# An antibody Fv against a fungal ricin B lectin domain

The target is a ricin B lectin domain-containing protein from Agaricomycetes: MPALDTGRYIITNVKYGNLAVLPDANDESDIIAGVEENNPGEKWNVTLLNNRKFTIKNHGFDHFAGCETRPEKGDTVFGRERNKQWVIRETRIKGRYTISPTDGDVFWGLPDGESETPITLASTPNDSKNQWTFTETSA

The starting binder is an antibody Fv: VH: QITLKESGPTLVKPTQTLTLTCTFSGFSARDYALRMSWIRQPPGKALEWLASIQRHDRKRYNPSLKSRLTVTKDTSKNQVVLTMTNMDPVDTATYYCARRGGLGFLYWGQGTLVTVSS VL: DIQMTQSPSSLSTSVGDRVTITCRASQDIEDDLAWYQQKPGKAPKLLIYDATSRKSGVASRFSGSGSGTDFTFTISSLQPEDVATYFCQQYKRRPYTFGQGTKLEIK

Computed backbone of the complex, before any changes:
């Protein structure tokens, strides 16, 4: 059951506090860990679809968050022109979410708190490094 | 201007190991969008994807050939290297390096023909 | 693996004719399909991506259609410079696989 409404968000890693950032408009650029610095790639338009899935579109660079089909642990998430649907689910802790593809049992995560670390798909959804908060932003 | 160029031996004996180098310019091995691939084409036959490598060193191999393939990159030289072990005459092909984007394989090298014979 | 089957394997036709080449995927690939042109001794050139989108700089006579498993590539009016082998490629899942190609010739 989705707990997020359609909106514009900053997406923050629960464990490390880094933001999900698309660094540029190049096709298939990795989505990376960033710090809050009013970067155009920090904001995401998250849209709830009728099938209860989501699209996640970078506000600054107008690319969708995506990954390979049938993704595996360790695959990156990246920006691309074509949309991809995601499952966003609240954990047992209010305000903490997992983000997963519809066709794999893997989750957006960070292996460390370093700047520019690519977001990669992980297998442990209960680990806070693989959980995210969504903070709604104004226009 | 983006260019890719394959280099390496053009004749290899059966059982030997093939090493091919792709040197590229017009983009960097440090680009967040780096996705380099090796693809071969036997004479008169379909193209076959072999391997890919990303900026953070994520590697993917064609499962039918995985035990024989290694792909690496040298970030400082803008190079990607393919190693293929235990070459056989059926591996005779033109070998290409290519840069993948979300739009398919956008940029290709000229290719290098590798002949495997005694 | 997803097999890509092209039809016909070769085609001989006249300048100005409409050319149609089909590609069938062994399983649903949505629109994750590209079409390439390859001239003898040269690297492939990307023409169509996402099944229907023409790459920038590609002539308007080239087009693609279809989704799911059945795809069509069309040259609306064949030109002499279009003599080449054309093939599809799926990028829905690894290993990425290619059609065997359609060799296009002019009568």
């Amino acid at each position: 059951m989705p707990a997020l409404d359609t909106g514009r968000y900053i997406i923050t890693n629960v464990k490390y506090g880094n933001l999900a950032v698309l660094p540029d408009a190049n096709d298939e650029s990795d989505i990376i860990a960033g710090v809050e610095e009013n970067n155009p790639g920090e904001k995401w338009n998250v849209t709830l679809l009728n099938n209860r899935k989501f699209t996640i579109k970078n506000h600054g660079f107008d690319h969708f968050a995506g990954c390979e089909t049938r993704p595996e642990k360790g695959d990156t998430v990246f920006g691309r022109e074509r949309n991809k649907q995601w499952v966003i689910r609240e954990t047992r802790i209010k305000g903490r979410y997992t983000i997963s593809p519809t066709d794999g049992d893997v989750f957006w995560g960070l292996p460390d708190g370093e700047s520019e670390t690519p977001i990669t798909l992980a297998s442990t959804p209960n680990d806070s490094k693989n959980q995210w908060t969504f903070t709604e932003t104004s226009a | 201007q983006i260019t890719l160029k394959e280099s390496g031996p053009t004749l290899v004996k059966p059982t030997q190991t093939l090493t091919l180098t792709c040197t590229f310019s017009g983009f960097s091995a440090r680009d967040y969008a780096l996705r380099m691939s090796w693809i071969r084409q036997p004479p008169g036959k379909a193209l076959e994807w072999l391997a890919s490598i990303q900026r953070h060193d994520r590697k993917r191999y064609n499962p039918s050939l995985k035990s024989r393939l290694t792909v690496t990159k040298d970030t400082s030289k803008n190079q990607v290297v393919l190693t293929m072990t235990n070459m056989d005459p059926v591996d005779t092909a033109t070998y290409y390096c290519a840069r993948r984007g979300g739009l398919g394989f956008l940029y290709w090298g000229q290719g290098t023909l590798v002949t495997v014979s005694s | 693996d997803i097999q890509m089957t092209q039809s016909p394997s070769s085609l001989s036709t006249s300048v100005g004719d409409r050319v149609t080449i089909t590609c069938r995927a062994s399983q649903d690939i949505e629109d994750d399909l590209a079409w390439y042109q390859q001239k003898p001794g040269k690297a492939p050139k990307l023409l169509i991506y996402d099944a229907t989108s023409r790459k920038s700089g590609v002539a308007s006579r080239f087009s693609g259609s279809g989704s799911g498993t059945d795809f069509t590539f069309t040259i609306s009016s064949l030109q002499p410079e279009d003599v080449a082998t054309y093939f599809c490629q799926q990028y829905k899942r690894r290993p990425y696989t290619f059609g065997q190609g359609t060799k296009l010739e002019i009568k």

Binder residues carry the prefix HC or LC for the heavy or light chain, and residues without a prefix belong to the target. Numbering runs sequentially along each chain and follows no antibody scheme. All structures and binding changes here come from a model's prediction for each variant, and none is measured.

The site is mostly loops, with I32, F78 and T120 contributed by strands, and it is strongly acidic. One stretch presents D24, D27, E28 and D30, another E68, E72 and D75, and a third E116. Among these carboxylates lie the basic R70, K73 and R82 and the nonpolar rings of P23 and P118.

The starting Fv meets the acids largely with arginines, while LC D31 and LC D50 pair with R82. Each mutant is built on and compared with the working design, meaning the best one so far, which at first is the starting sequence.

## The heavy-chain loops around D27 to I32

The mutant combining HC A33->G and HC G102->N behaves as a compromised binder in the prediction. In the working design, HC A33 in CDR-H1 rests against S29, and HC G102 in CDR-H3 hydrogen bonds to D27 through its backbone. The mutant cannot be placed reliably on the target, so its contacts are unknown. Losing the alanine methyl could loosen one loop, and replacing the glycine could crowd the other, but the effects cannot be separated. Neither swap is kept.

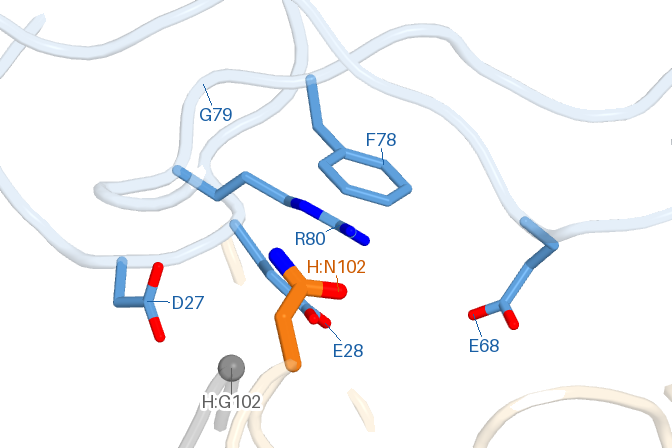
HC G102->N laid onto the earlier design's pose near D27, E28 and F78, with the old side chain gray, the new one orange and target residues blue. In every panel, a dashed line is a polar contact in that particular model; the description keeps to bonds found in a majority of the models.

Pairing HC H56->N with HC G102->N gives, when assessed against the target, a large loss in predicted affinity. HC H56 in CDR-H2 normally lays its ring against T76 and P118, a surface that the smaller asparagine would probably cover less well. Again no dependable pose emerges, and the pair is dropped. HC G102->N is a suspect because both double mutants share it, though neither tests it alone.

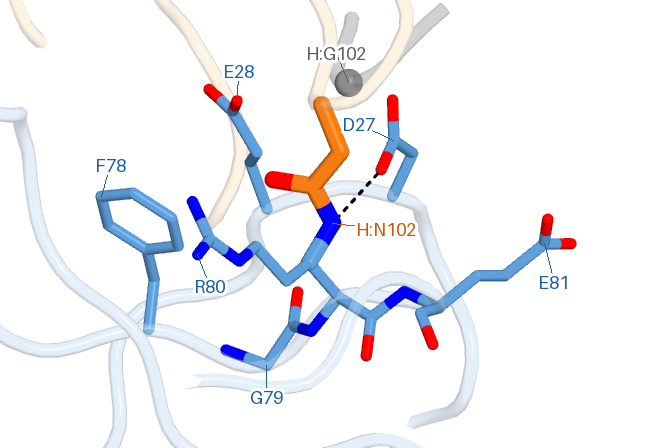
HC G102->N, shown with D27, E28, F78 and R80.

The short version for HC Y32->N: likely much worse binding. This CDR-H1 tyrosine lies across P23, S29 and I32, hydrogen bonds to E116, and makes a main-chain hydrogen bond with the backbone of D30. The model finds no convincing placement for the mutant. Asparagine could in principle keep the backbone bond, so the loss points to the ring's surface and reach. The tyrosine stays.

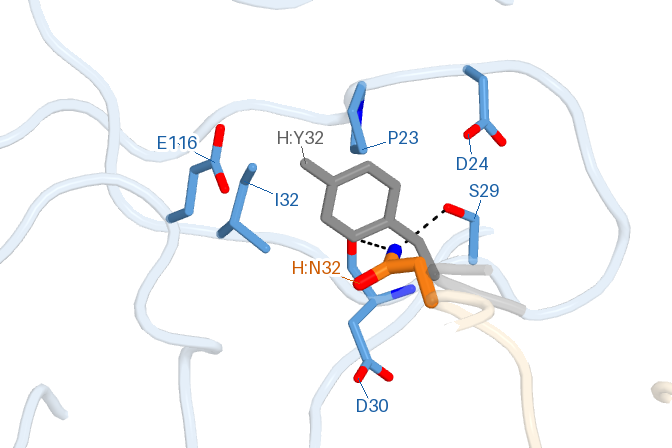
HC Y32->N, shown with P23, S29, D30, I32 and E116.

With the working design as the baseline, HC Y32->M together with HC R35->Y sharply lowers predicted affinity. Besides the tyrosine ring, this mutant gives up an arginine that leans on E28 and forms a salt bridge with it. Its binding mode is unresolved. Removing an aromatic contact and a charge pair at once is plausibly costly, although this result cannot divide the blame, and both swaps are discarded.

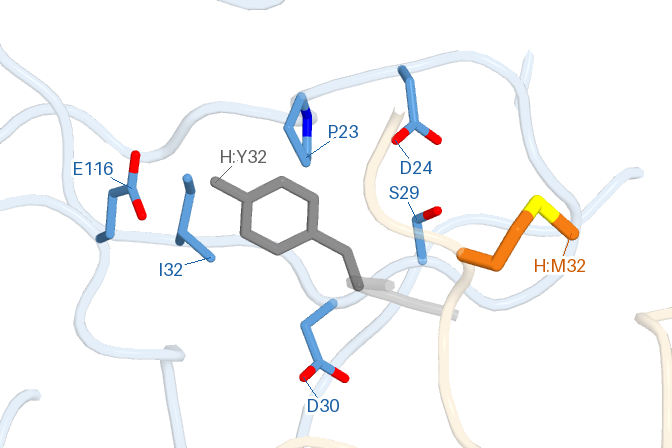
HC Y32->M laid onto the earlier design's pose, beside P23, S29, I32 and E116.

## CDR-L3 beside T69 and R70

Carrying LC K92->Y, the modelled complex appears more stable than the working design. The lysine contributes only a hydrogen bond from its backbone to T69. Tyrosine keeps that bond and also settles against R70. Elsewhere, HC Y32 closes in on E116, while HC R58 loses its hydrogen bond to the K73 backbone and LC R94 its salt bridge with E68. A neutral ring is probably a better neighbour for R70 than another positive charge. LC Y92 joins the working design.

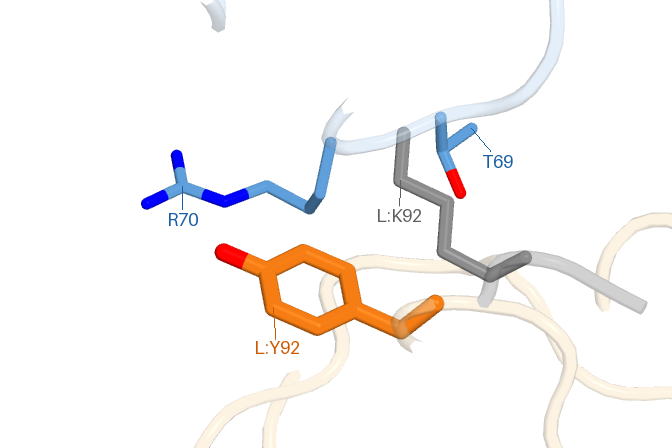
LC K92->Y, shown with T69 and R70.

## The heavy chain facing E28, D30 and E116

HC R35->S is a large predicted loss for binding. In the updated working design, the arginine lies along E28, forms salt bridges with E28 and D30, and hydrogen bonds to T76 and the E28 backbone. It thus ties separate target loops together. The mutant yields no trustworthy pose, but a short, neutral serine presumably cannot span that network, and the arginine is retained.

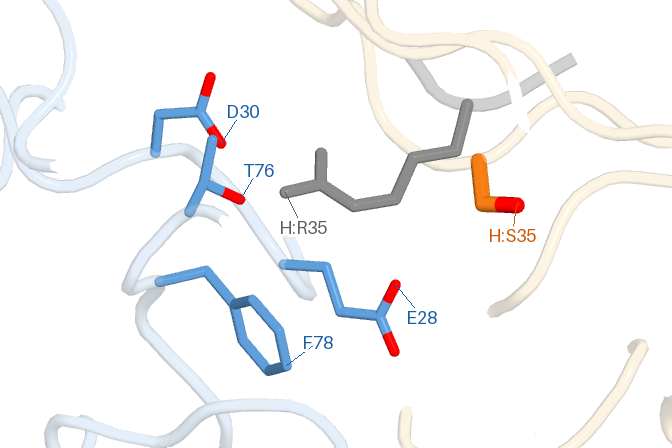
HC R35->S, shown with E28, D30, T76 and F78.

Mutant HC Y32->I behaves as a badly compromised binder in the model. The tyrosine it replaces now rests on E116 as well as P23, S29 and I32, and without it the Fv has no well-defined position. Hydrophobicity alone seems insufficient: isoleucine is short, branches near the backbone, and offers neither a flat face nor a hydroxyl. The swap is set aside.

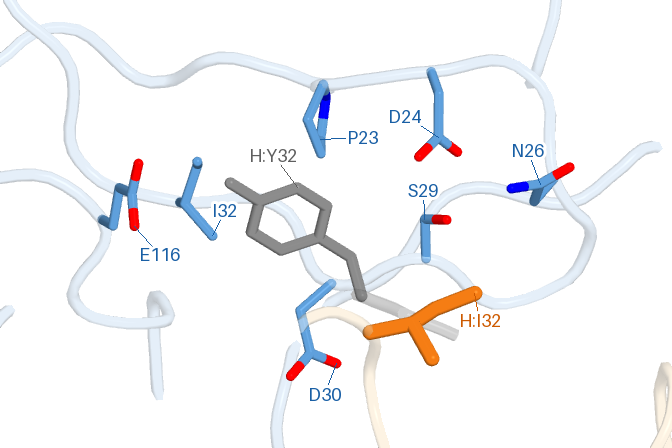
HC Y32->I, shown with the target's P23, S29, D30, I32 and E116.

For HC R55->K, the computed verdict is essentially no change in affinity. The CDR-H2 arginine forms a salt bridge with E116, whereas the lysine finds no lasting partner, and HC Y32 also loses its packing against E116. That salt bridge appears to be worth little, as is common for charge pairs competing with water. With nothing gained, the working design keeps HC R55.

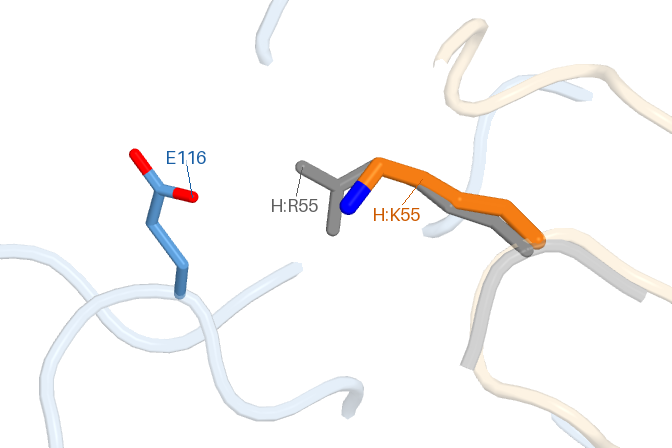
HC R55->K, shown with E116.

In short, HC Y32->M on its own likely means worse binding. The tyrosine's contacts around P23 and E116 give way to an uncertain pose, and the swap is not kept. The drop is smaller than with asparagine or isoleucine, perhaps because a long, flexible methionine can cover part of the ring's footprint. It is also milder than for the earlier pairing with HC R35->Y, although the backgrounds differ at LC position 92.

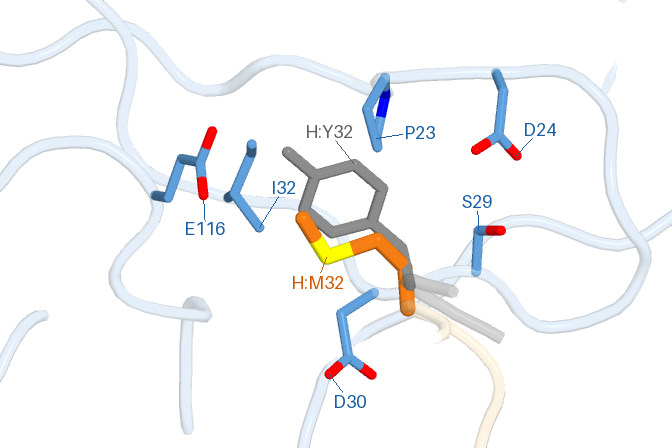
HC Y32->M, shown with P23, S29, D30, I32 and E116.

## CDR-H3 over D27, E28 and E68

Relative to the working design, HC G101->H keeps predicted affinity about at baseline. The glycine only grazes D27 and E28, and the histidine only grazes D27. Across the interface, LC Y92 picks up a hydrogen bond to R70, with no evident benefit. There seems to be room for a side chain here but little for it to do, so the glycine remains.

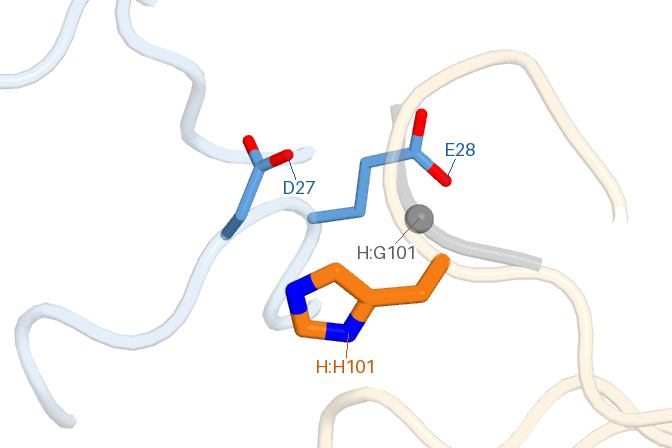
HC G101->H, shown with D27 and E28.

With HC R100->Y, the predicted complex looks less stable than the working design. This arginine pairs with E68 in the working design and with E28 in the starting one, so it sits within reach of both acids. The mutant's contacts cannot be read with confidence. The likeliest cost is the removal of a positive charge between carboxylates, and HC R100 stays.

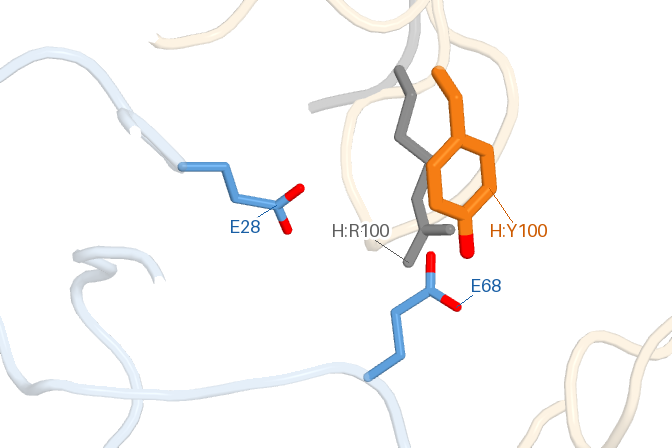
HC R100->Y, shown with E28 and E68.

HC G101->T is a loss for computed binding. Like the glycine, threonine merely brushes D27 and E28. However, neighbouring HC G102 loses a backbone hydrogen bond to E28, while HC R58 gains contact with T76. Since histidine is tolerated, size alone is a poor explanation. Threonine's branched beta carbon may instead disfavor the backbone shape this loop adopts. The working design is unchanged.

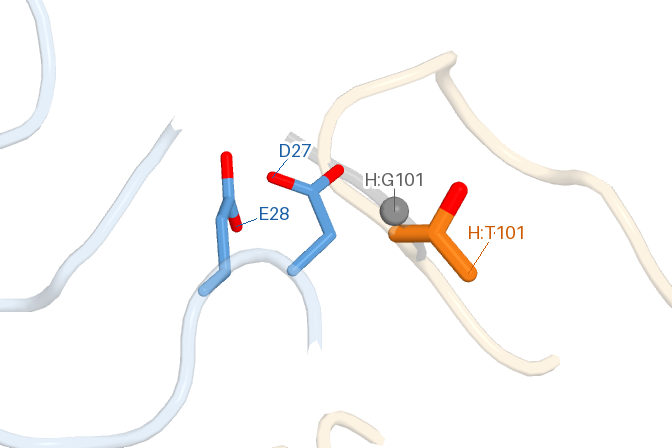
HC G101->T, shown with D27 and E28.

## CDR-H2 and CDR-L3 along E68 to T76

Mutant HC R58->I is predicted to behave as a greatly improved binder. At the start, this CDR-H2 arginine engages K73, G74 and D75, but in the working design it simply rests on T120. Isoleucine makes only glancing contact with G74, T76 and T120. Meanwhile LC R94 comes to lie against E68, and the HC G102 backbone bond to E28 disappears, so that bond is evidently dispensable here.

These contacts do not explain so large a gain. One possibility is that an arginine without a charge partner is costly to hold at the interface, and a compact neutral residue avoids that cost. HC I58 is carried forward alongside LC Y92.

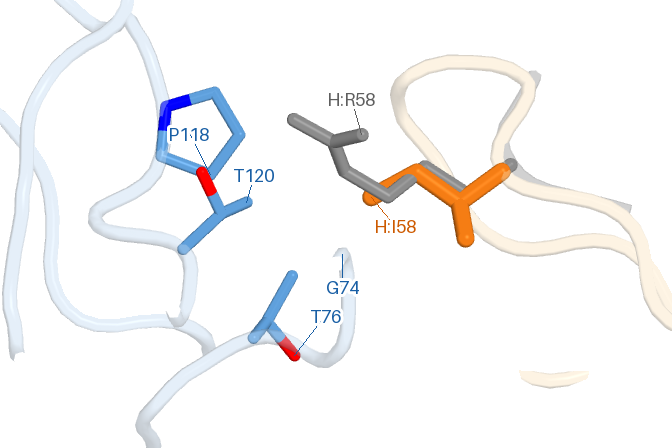
HC R58->I, shown with G74, T76, P118 and T120.

Evaluated against the target, LC R94->K shows a loss in predicted affinity. The CDR-L3 arginine runs against E68 and E72 and forms a salt bridge with D75, while lysine retains only a faint touch on E68. Because the charge is the same, the difference probably lies in the reach and broad, flat hydrogen-bonding head of arginine. The swap that is harmless at HC R55 is costly here, and it is not adopted.

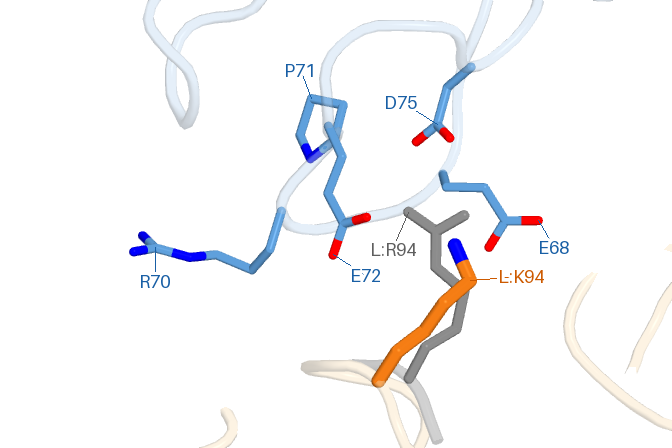
LC R94->K, shown with E68, E72 and D75.

The short version for HC L103->G with LC R93->D: likely better binding. The CDR-H3 leucine sits against R80, and the glycine replacing it just skims E28. LC R93 presses on R70 despite their like charges. Aspartate keeps that contact without the repulsion, although it shows no salt bridge to R70 and has a like-charged neighbour of its own in E72.

The surroundings adjust too. HC R60 gains a hydrogen bond to the K73 backbone, LC D32 gains one to T69, and LC Y92 trades its backbone bond to T69 for packing. HC R35 loses its salt bridge with E28, and HC R100 is no longer close to the positive R80. Relief of repulsion near R70 and R80 is a reasonable reading, but neither swap can be credited alone. Both enter the working design.

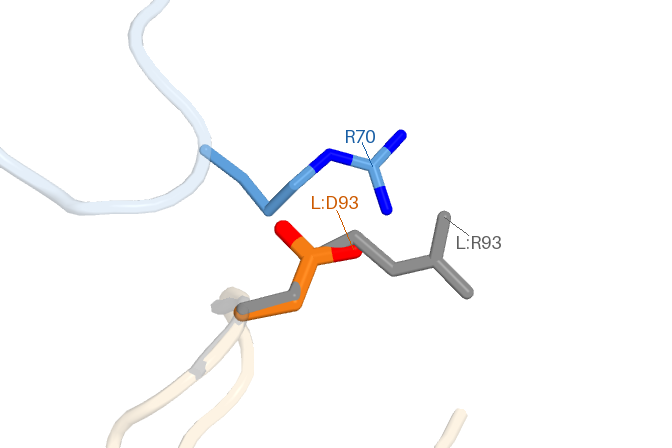
LC R93->D, shown with R70.

## Between D30 and T76

Against this working design, HC R35->Y alone greatly lowers expected affinity. The arginine still lies on E28, pairs with D30, and hydrogen bonds to T76 and the E28 backbone. Tyrosine replaces all of that with a hydrogen bond to E68. New salt bridges from LC D93 to R70 and from LC R94 to E68 do not make up the difference. With both serine and tyrosine faring badly, the position seems to need arginine's charge and hydrogen-bond donors rather than bulk, and the swap is dropped.

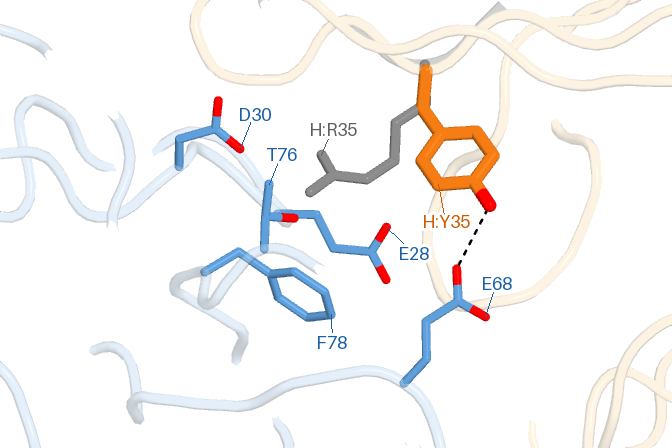
HC R35->Y, shown with E28, D30, E68 and T76.

## The interface as a whole

The best design of the series carries HC R58->I, HC L103->G, LC K92->Y and LC R93->D. It is predicted to bind far better than the start, and its interface is modelled with confidence.

Its sequence is: VH: QITLKESGPTLVKPTQTLTLTCTFSGFSARDYALRMSWIRQPPGKALEWLASIQRHDIKRYNPSLKSRLTVTKDTSKNQVVLTMTNMDPVDTATYYCARRGGGGFLYWGQGTLVTVSS VL: DIQMTQSPSSLSTSVGDRVTITCRASQDIEDDLAWYQQKPGKAPKLLIYDATSRKSGVASRFSGSGSGTDFTFTISSLQPEDVATYFCQQYYDRPYTFGQGTKLEIK

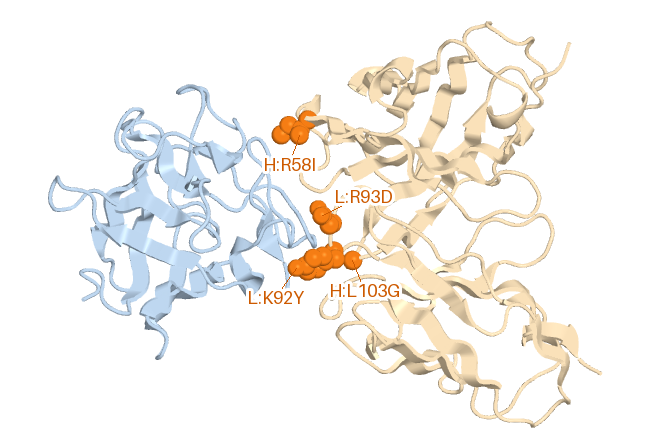
The whole final complex, with the target pale blue, the binder pale orange and the side chains that differ from the start as orange spheres.

The predictions favor a binder anchored by tyrosine at HC 32, spread over P23, S29, I32 and E116, and by arginines aimed at acids: HC R35 at D30 and E28, HC R100 between E28 and E68, and LC R94 at D75. In the modelled complex, HC H56 on P118, HC R60 at D75 and the light-chain aspartates around R82 support these anchors, though none is tested alone.

Positive charge is not favored everywhere on this acidic site. Beside R70 the predictions prefer tyrosine to lysine at LC 92, and aspartate at LC 93 when it accompanies glycine at HC 103. At HC 58 they strongly prefer compact, nonpolar isoleucine to an unpaired arginine. HC 55 accepts lysine and HC 101 accepts histidine, without benefit. The changes to avoid are removing the ring at HC 32, neutralizing HC 35 or HC 100, substituting lysine at LC 94, placing threonine at HC 101 and, less certainly, putting asparagine in place of glycine at HC 102.